The target is NudC domain-containing protein 2.

Target sequence: MSAPFEERSGVVPCGTPWGRWYQTLEEVFIEVQVPPGTRAKDVRCSLQSRRVALSVGGRDVLQGNLFDSTIADEGTWTLEDRKLIRIVLMKTNRDAGNCWTSLLENEYAADPWVQDQMQRKLTLERFQREASQRPPPAACTLCLQTRVMVMKAT

Starting binder: LKFLLRLKGRLSPKLFKKIMRKVRIFIRAFRIRNGDRGGELTEDDEEQLEVQVEYAIEVYREQQ

In silico complex, binder last:
């Protein structure tokens, strides 16, 4: 089977035994599959600036020191459809040159090809963000309205 | 969220401020999940947030 990887849902995921992780310029996402019927009260998730710990039903699923620092007070988790936990971490360093090559210091590393795809995606995301911050050519009034709407939504 | 109103007067201002920050971050993550303007939290989402808030309070008090 070929290994299509890229952008199937707009992310470049790295697979793990428990699910997958992926990233953007500003965020790291960790998706953990859990047994159907898992309830929020069965979940213990500790998010610190350089450490993550997740247990479900008393079983440790993921714990260790993160690849790089995050803003502890801005991370959270959600339980999706009673079968998926998604953890969202906010990177402290958001430059495209700070692509995480693994989730933890020594675990869940992406293979070199996936690492390259992650880096390409982050570089592209930065350029697209920089382009959208510049005013459009003066010939388009609708673009100005769209720009204002986007700024309000963020 | 009704449980936040019940907490407002029962928590120190510093702790309540931390809790409200956590609520805001959770709601942002919820909107990411549902795309754009994801609408209202379900009862399951509110229960989930309440569990997370209770855990955050527990952790904060243990660190004091």
């Amino acid at each position: 089977m070929s290994a299509p990887f890229e952008e199937r849902s707009g992310v470049v995921p790295c697979g793990t035994p428990w699910g997958r992780w992926y990233q953007t310029l500003e965020e790291v996402f960790i998706e953990v599959q859990v047994p159907p019927g898992t309830r929020a009260k069965d979940v213990r998730c500790s998010l610190q600036s350089r450490r993550v710990a997740l247990s479900v039903g008393g079983r440790d699923v993921l714990q260790g020191n993160l690849f790089d620092s995050t803003i502890a007070d801005e991370g959270t988790w959600t339980l999706e459809d009673r079968k998926l936990i998604r953890i969202v971490l906010m990177k402290t360093n958001r430059d495209a040159g700070n692509c995480w090559t693994s989730l933890l210091e020594n675990e869940y590393a992406a293979d070199p090809w996936v690492q390259d795809q992650m880096q390409r995606k982050l570089t592209l995301e930065r350029f697209q963000r920089e382009a959208s911050q510049r005013p459009p050519p003066a010939a388009c009034t609708l673009c100005l309205q769209t720009r204002v709407m986007v700024m309000k939504a963020t | 969220l009704k449980f936040l109103l019940r907490l407002k007067g029962r928590l120190s201002p510093k702790l309540f401020k931390k809790i409200m920050r956590k609520v805001r971050i959770f709601i942002r993550a919820f909107r990411i999940r549902n795309g754009d303007r994801g609408g209202e939290l379900t009862e399951d989402d509110e229960e989930q947030l309440e569990v997370q808030v209770e855990y955050a309070i527990e952790v904060y008090r243990e660190q004091q």

Every structure and outcome here is a computer prediction of binding, not a measurement.

## Mutant 1

Q: What does Q52N do in the binder's third helix?

A: It is computed to be unfavorable. Gln52 hydrogen-bonds to the target's Thr76 and Trp77 backbone, and packs against Trp77. The mutant has no reliable pose, perhaps because the shorter asparagine cannot reach both partners.

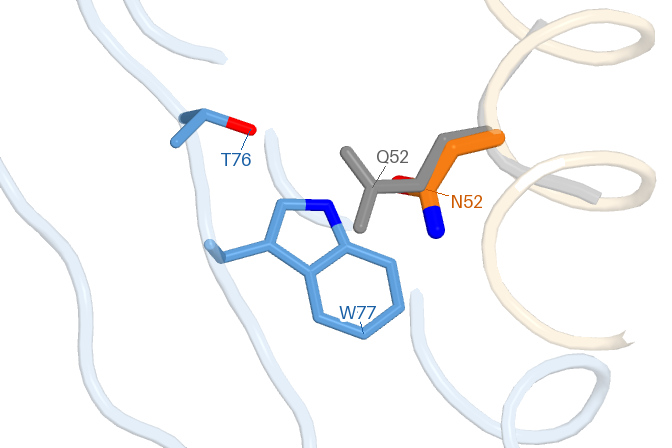
Q52N overlaid on the parent pose by target Thr76 and Trp77, with the old side chain gray, the new orange and target residues blue. In every panel, a dashed line is a polar contact in that particular model; the text follows the consensus of the predictions, so the two can differ.

## Mutant 2

Q: How does Q48F, one turn earlier, fare?

A: This edit is computed to be strongly unfavorable. Gln48 lies against target Ala40 and Leu79, hydrogen-bonding to the latter's backbone. Phenylalanine cannot make that bond and may be too bulky; no dependable pose emerges.

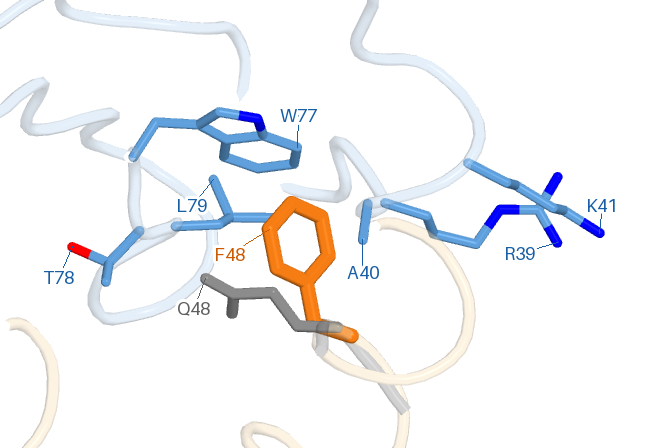
Q48F overlaid on the parent pose near target Ala40, Trp77 and Leu79.

## Mutant 3

Q: What about Y55E, further along that helix?

A: The swap is computed to be unfavorable. Tyr55 rests on target Arg44. Glutamate could in principle pair with that arginine, but the mutant's placement is uncertain, leaving the cause unclear.

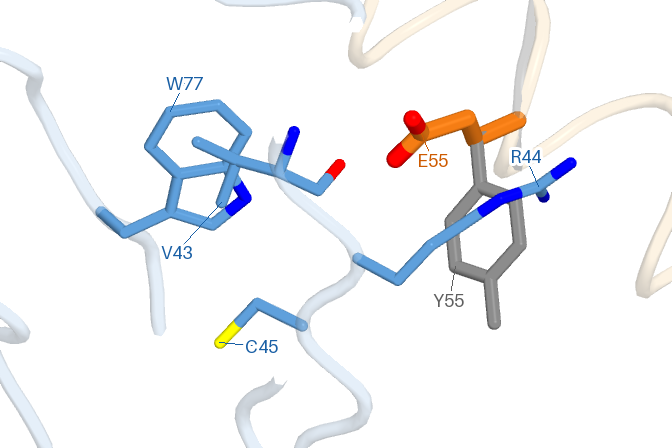
Y55E overlaid on the parent pose near target Arg44.

## Mutant 4

Q: What happens with Q48A?

A: It is computed to be strongly favorable and becomes the parent sequence. Ala48 trades glutamine's contacts for packing on target Trp77. Binder Glu47 now meets target Ala40, and binder Tyr55 hydrogen-bonds to target Ser46. A small side chain probably lets the helix sit more snugly.

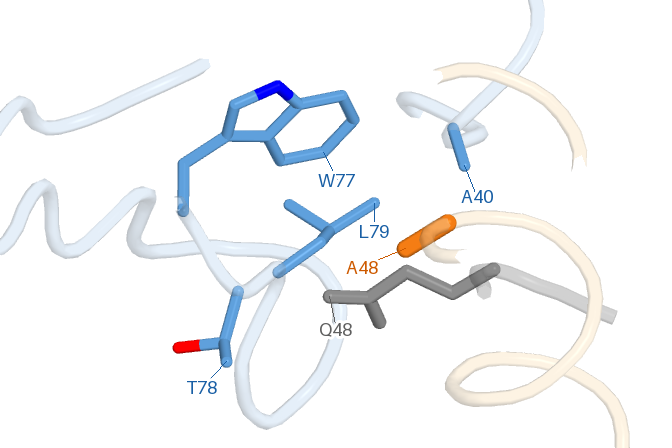
Q48A beside target Ala40, Trp77 and Leu79.

## Mutant 5

Q: How does E47Y/Y55D/E58W change the third helix?

A: The trio is computed to be favorable, giving a new parent sequence. Tyr47 covers target Lys41 as well as Ala40, while positions 55 and 58 let go of target Arg44, and 55 of Ser46 too. The binder shifts: its Val51 leaves target Ala40, and its Asp44 packs on Arg39 and Ala40, bonding to the Ala40 backbone. These gains may outweigh the losses, but no single edit can be credited.

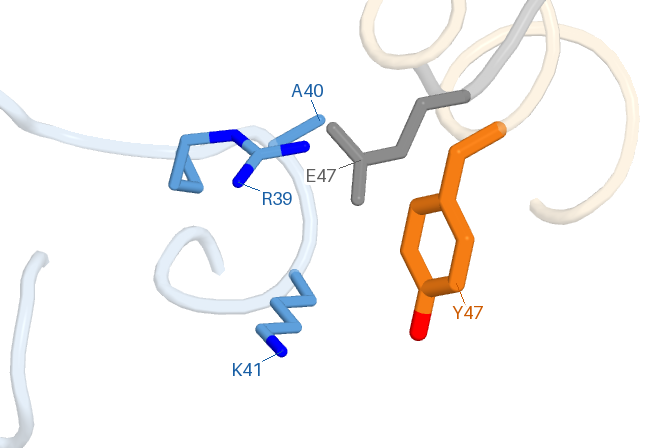
E47Y beside target Arg39, Ala40 and Lys41.

## Mutant 6

Q: What does I25L/R28A/A29I do in the second helix?

A: Together they are computed to be strongly unfavorable. Ile29 adds packing on target Thr76, Thr78, Val88 and Leu142. However, Leu25 loses Thr76, Ala28 cannot keep the salt bridge to target Glu27, and in the shifted pose binder Gln52 loses its Thr76 hydrogen bond. The added bulk may displace more useful contacts.

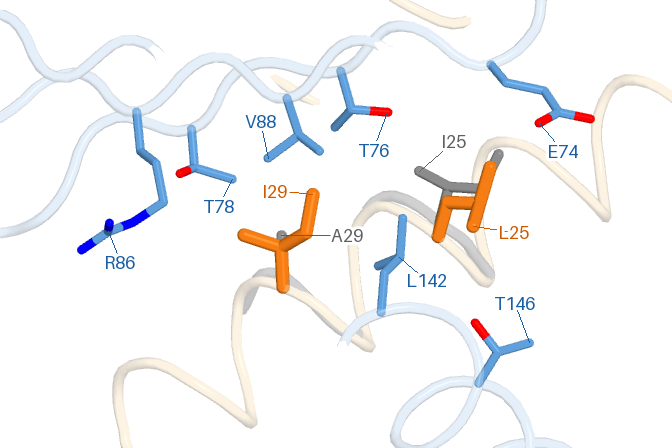
A29I and I25L near target Glu74, Thr76 and Val88, with the old binder overlaid on the new pose.

## Mutant 7

Q: How does the third helix respond to V51Q?

A: The response is computed to be strongly unfavorable. Val51 has no lasting contact, whereas Gln51 packs on target Arg44 and bonds to the Val43 and Cys45 backbones. Meanwhile binder Lys22 loses its bond to the target's Asp73 backbone, though that hardly explains so large a penalty.

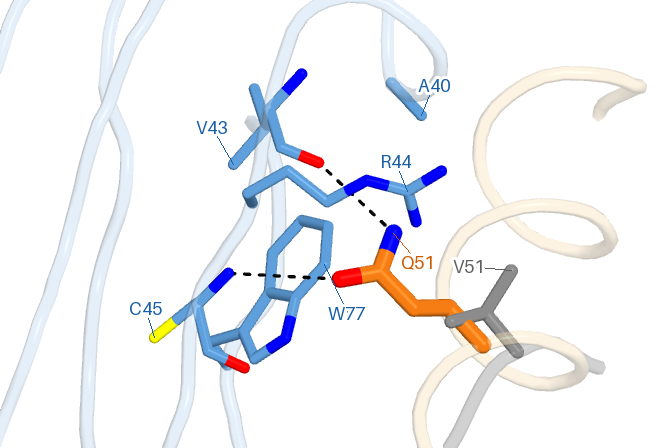
V51Q beside target Val43, Arg44 and Cys45.

## Mutant 8

Q: What comes of A29V/Q52N/D55N?

A: This mutant is computed to be strongly unfavorable. Val29 packs on target Thr78, Arg86 and Val88, and Asn55 grazes Cys45. Asn52 keeps the Trp77 backbone bond but loses the bond to Thr76. A shift also brings binder Arg21 near target Arg94, so charge repulsion may contribute.

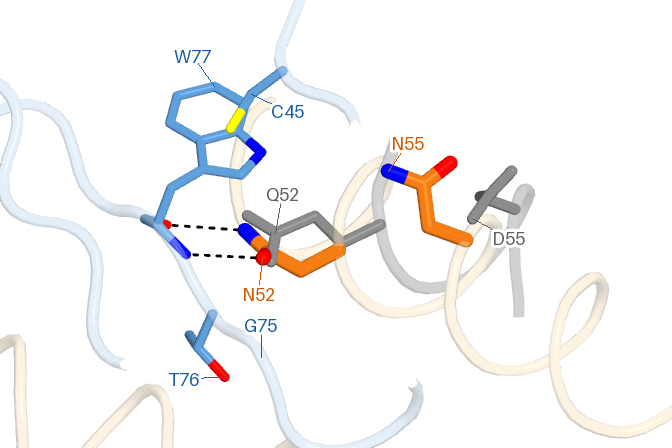
Q52N and D55N near target Cys45, Thr76 and Trp77.

## Mutant 9

Q: And K22R/A29V/Y47E?

A: The combination is computed to be strongly unfavorable. Arg22 loses lysine's bonds to the target's Asp73 and Gly75 backbones, while Val29 packs on Thr76 and Val88. Glu47 leaves target Lys41 and pairs with Arg39, which binder Asp44 releases. In the shifted pose, binder Arg33 also loses its bond to the target's Leu79 backbone. The new contacts apparently cannot replace the old.

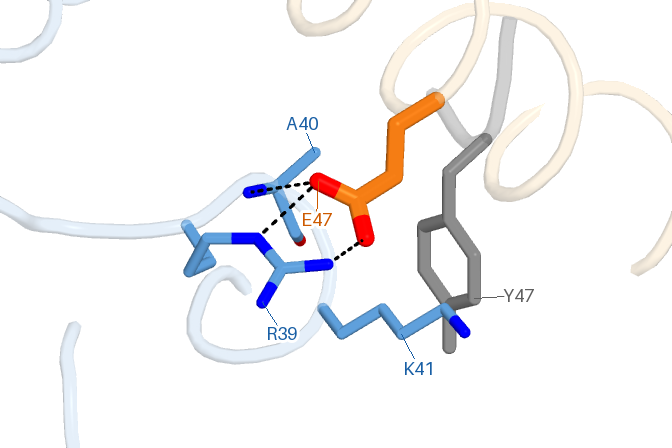
Y47E beside target Arg39, Ala40 and Lys41.

## Mutant 10

Q: What does R37G do in the loop between these helices?

A: It is computed to be about neutral, so the parent sequence stays. Neither residue touches the target consistently, which probably explains the indifference.

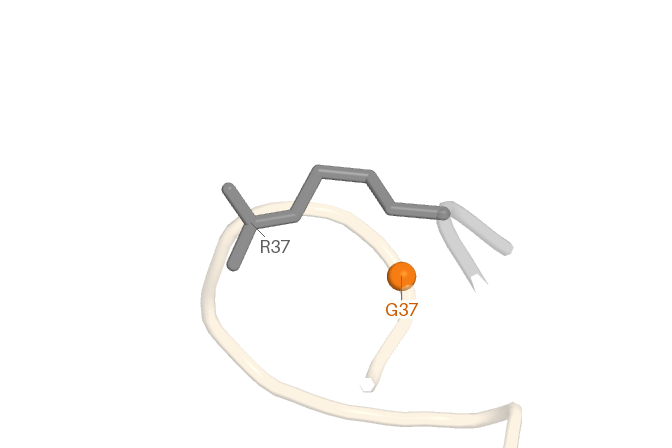
R37G, with no target residue close enough to draw.

## Mutant 11

Q: How does R21Y/K22L/R28K fare?

A: These edits are computed to be strongly unfavorable. Tyr21 replaces a salt bridge to target Glu74 with a hydrogen bond and packing. Leu22 cannot bond to the Asp73 and Gly75 backbones, while Lys28 retains the Glu27 bridge. Removing two positive charges beside an acidic patch is a plausible cause.

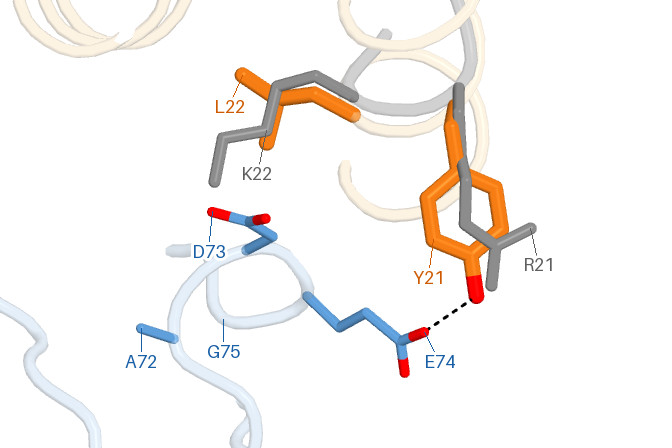
K22L and R21Y beside target Asp73, Glu74 and Gly75.

## Mutant 12

Q: What is the effect of A29G/T42L/A48T?

A: It is computed to be strongly unfavorable, and no trustworthy pose results. In the parent sequence, Ala29 only brushes the target, loop residue Thr42 has no regular partner, and Ala48 sits on target Trp77. Threonine may crowd that spot, or glycine may loosen the second helix.

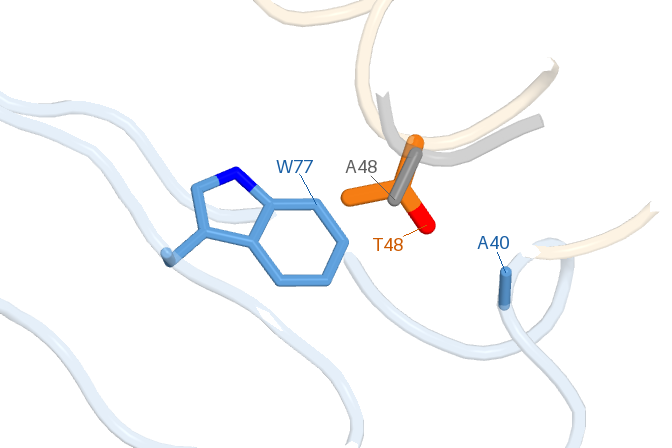
A48T near target Ala40 and Trp77.

## Mutant 13

Q: Where does F30M/D44Q/A48I lead?

A: The result is computed to be unfavorable. In a shifted pose, Met30 packs on target Thr78, and Ile48 adds Ala40 and Leu79 to its Trp77 contact. Gln44 touches Ala40 and Leu79 but loses the Arg39 salt bridge and Ala40 backbone bond. Extra packing seems a poor substitute for these polar links.

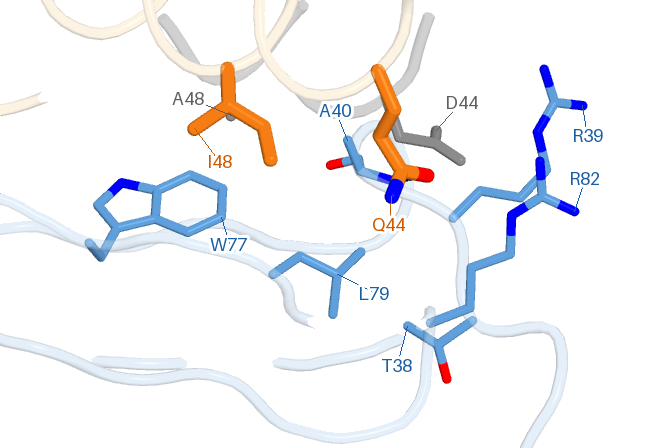
D44Q and A48I near target Arg39, Ala40, Trp77 and Leu79.

## Mutant 14

Q: What does Q52N alone do in the current parent sequence?

A: Here it is computed to be strongly unfavorable. Gln52 still bonds to target Thr76 and Trp77, and shortening it again leaves no convincing pose. Glutamine's reach appears to matter.

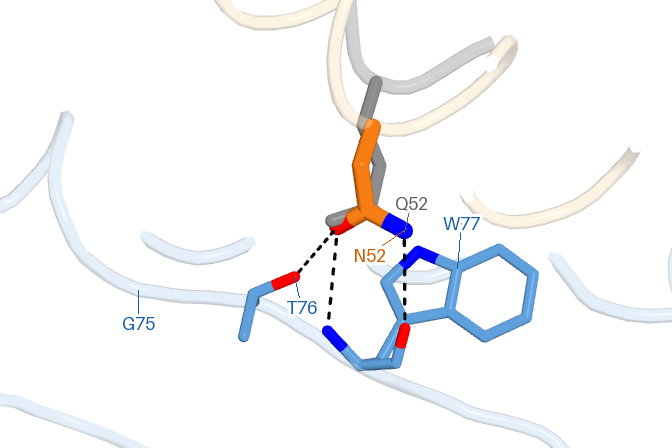
Q52N near target Thr76 and Trp77.

## Mutant 15

Q: What about D44A, early in the third helix?

A: This single edit is computed to be strongly unfavorable, with no reliable pose. Alanine lacks the carboxylate that pairs with target Arg39 and can accept a backbone hydrogen bond from Ala40, suggesting that Asp44 anchors this end of the helix.

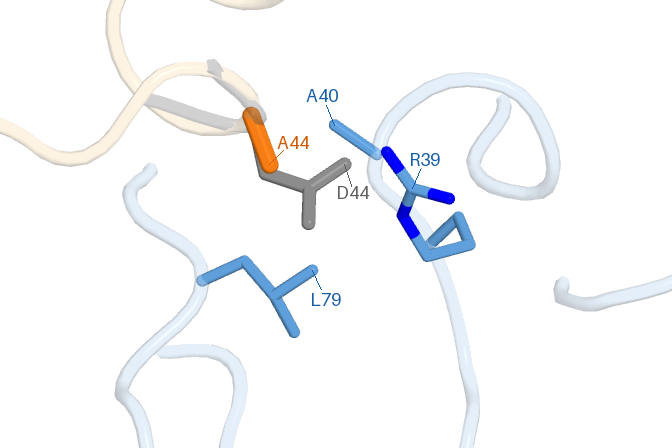
D44A overlaid on the parent pose near target Arg39 and Ala40.

## Mutant 16

Q: How does R28K behave by itself?

A: It is computed to be roughly neutral and is not kept. The binder shifts, and Lys28 packs on target Leu142 and Gln145 instead of pairing with Glu27. That bridge looks replaceable, which points toward positions 21 and 22 as the trouble in mutant 11.

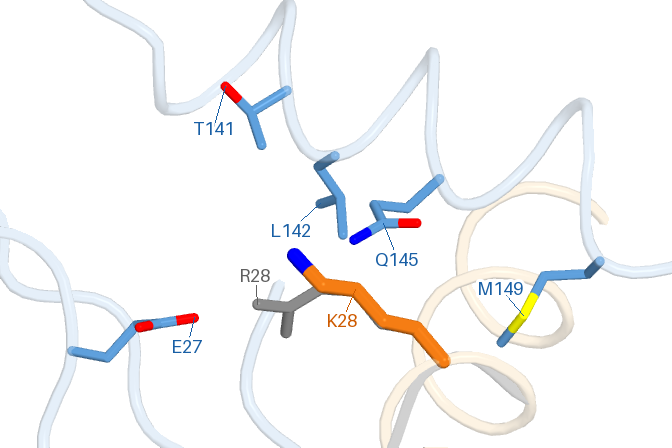
R28K near target Glu27, Leu142 and Gln145, with the old binder overlaid on the new pose.

## Mutant 17

Q: What follows from T42K/D44F/Q52V?

A: The set is computed to be strongly unfavorable, and its placement is uncertain. Besides changing the loop, it puts nonpolar side chains where Asp44 bonds to target Arg39 and Ala40, and Gln52 to Thr76 and Trp77. Either loss could suffice.

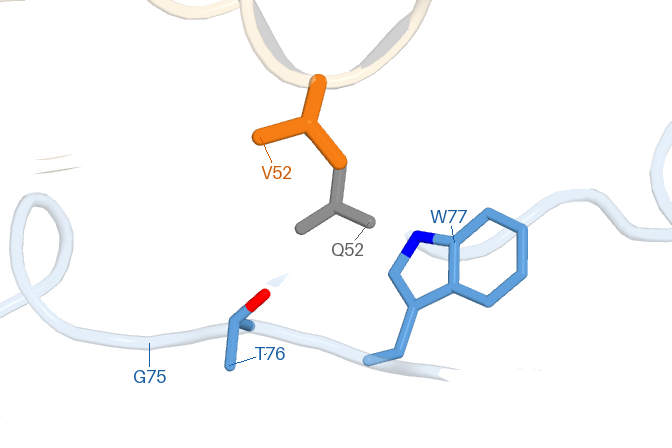
Q52V overlaid on the parent pose near target Thr76 and Trp77.

## Mutant 18

Q: How does I32R/R33A/Q52D fare?

A: It is computed to be strongly unfavorable, with no dependable pose. Ile32 packs on target Arg8, which an arginine might repel. Arg33 bonds to the target's Leu79 backbone and lies against Glu80, probably beyond alanine's reach. Asp52 is shorter than glutamine and lacks its hydrogen-bond donor. Their separate effects are unknown.

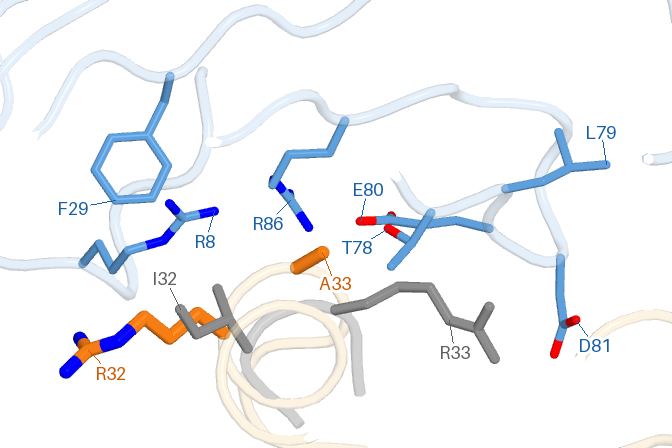
I32R and R33A overlaid on the parent pose near target Arg8, Leu79 and Glu80.

## What the target wants

The best design is mutant 5, carrying E47Y/Q48A/Y55D/E58W. It is predicted to bind far better than the starting binder.

Final sequence: LKFLLRLKGRLSPKLFKKIMRKVRIFIRAFRIRNGDRGGELTEDDEYALEVQVEDAIWVYREQQ

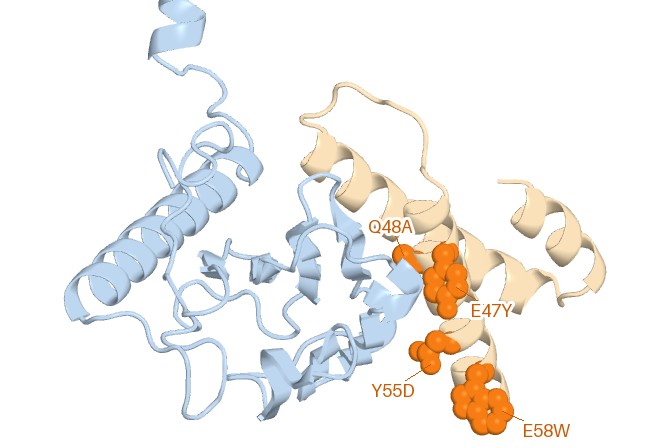
The final complex, with the target pale blue, the binder pale orange and changed side chains as orange spheres.

The predictions favor two binder helices meeting the target's Thr76–Glu80 strand. On the third helix, single edits support glutamine at 52 for bonding to target Thr76 and Trp77, a small alanine at 48 against Trp77, and aspartate at 44 by Arg39 and Ala40. Tyrosine at 47 suits target Ala40 and Lys41, though it never arrives alone.

On the second helix, where most evidence comes from combined edits, they favor Arg21 and Lys22 facing the target's Asp73–Gly75 stretch, and Arg33 reaching Leu79 and Glu80. Nonpolar Ile25, Phe26 and Ile32 supply packing, and position 29 fares best as alanine. Position 28 tolerates lysine, and position 37 glycine.

They argue against shortening Gln52, removing the charge at 44, adding bulk at 48 or placing glutamine at 51. More contacts do not by themselves improve predicted binding, especially when existing hydrogen bonds are lost.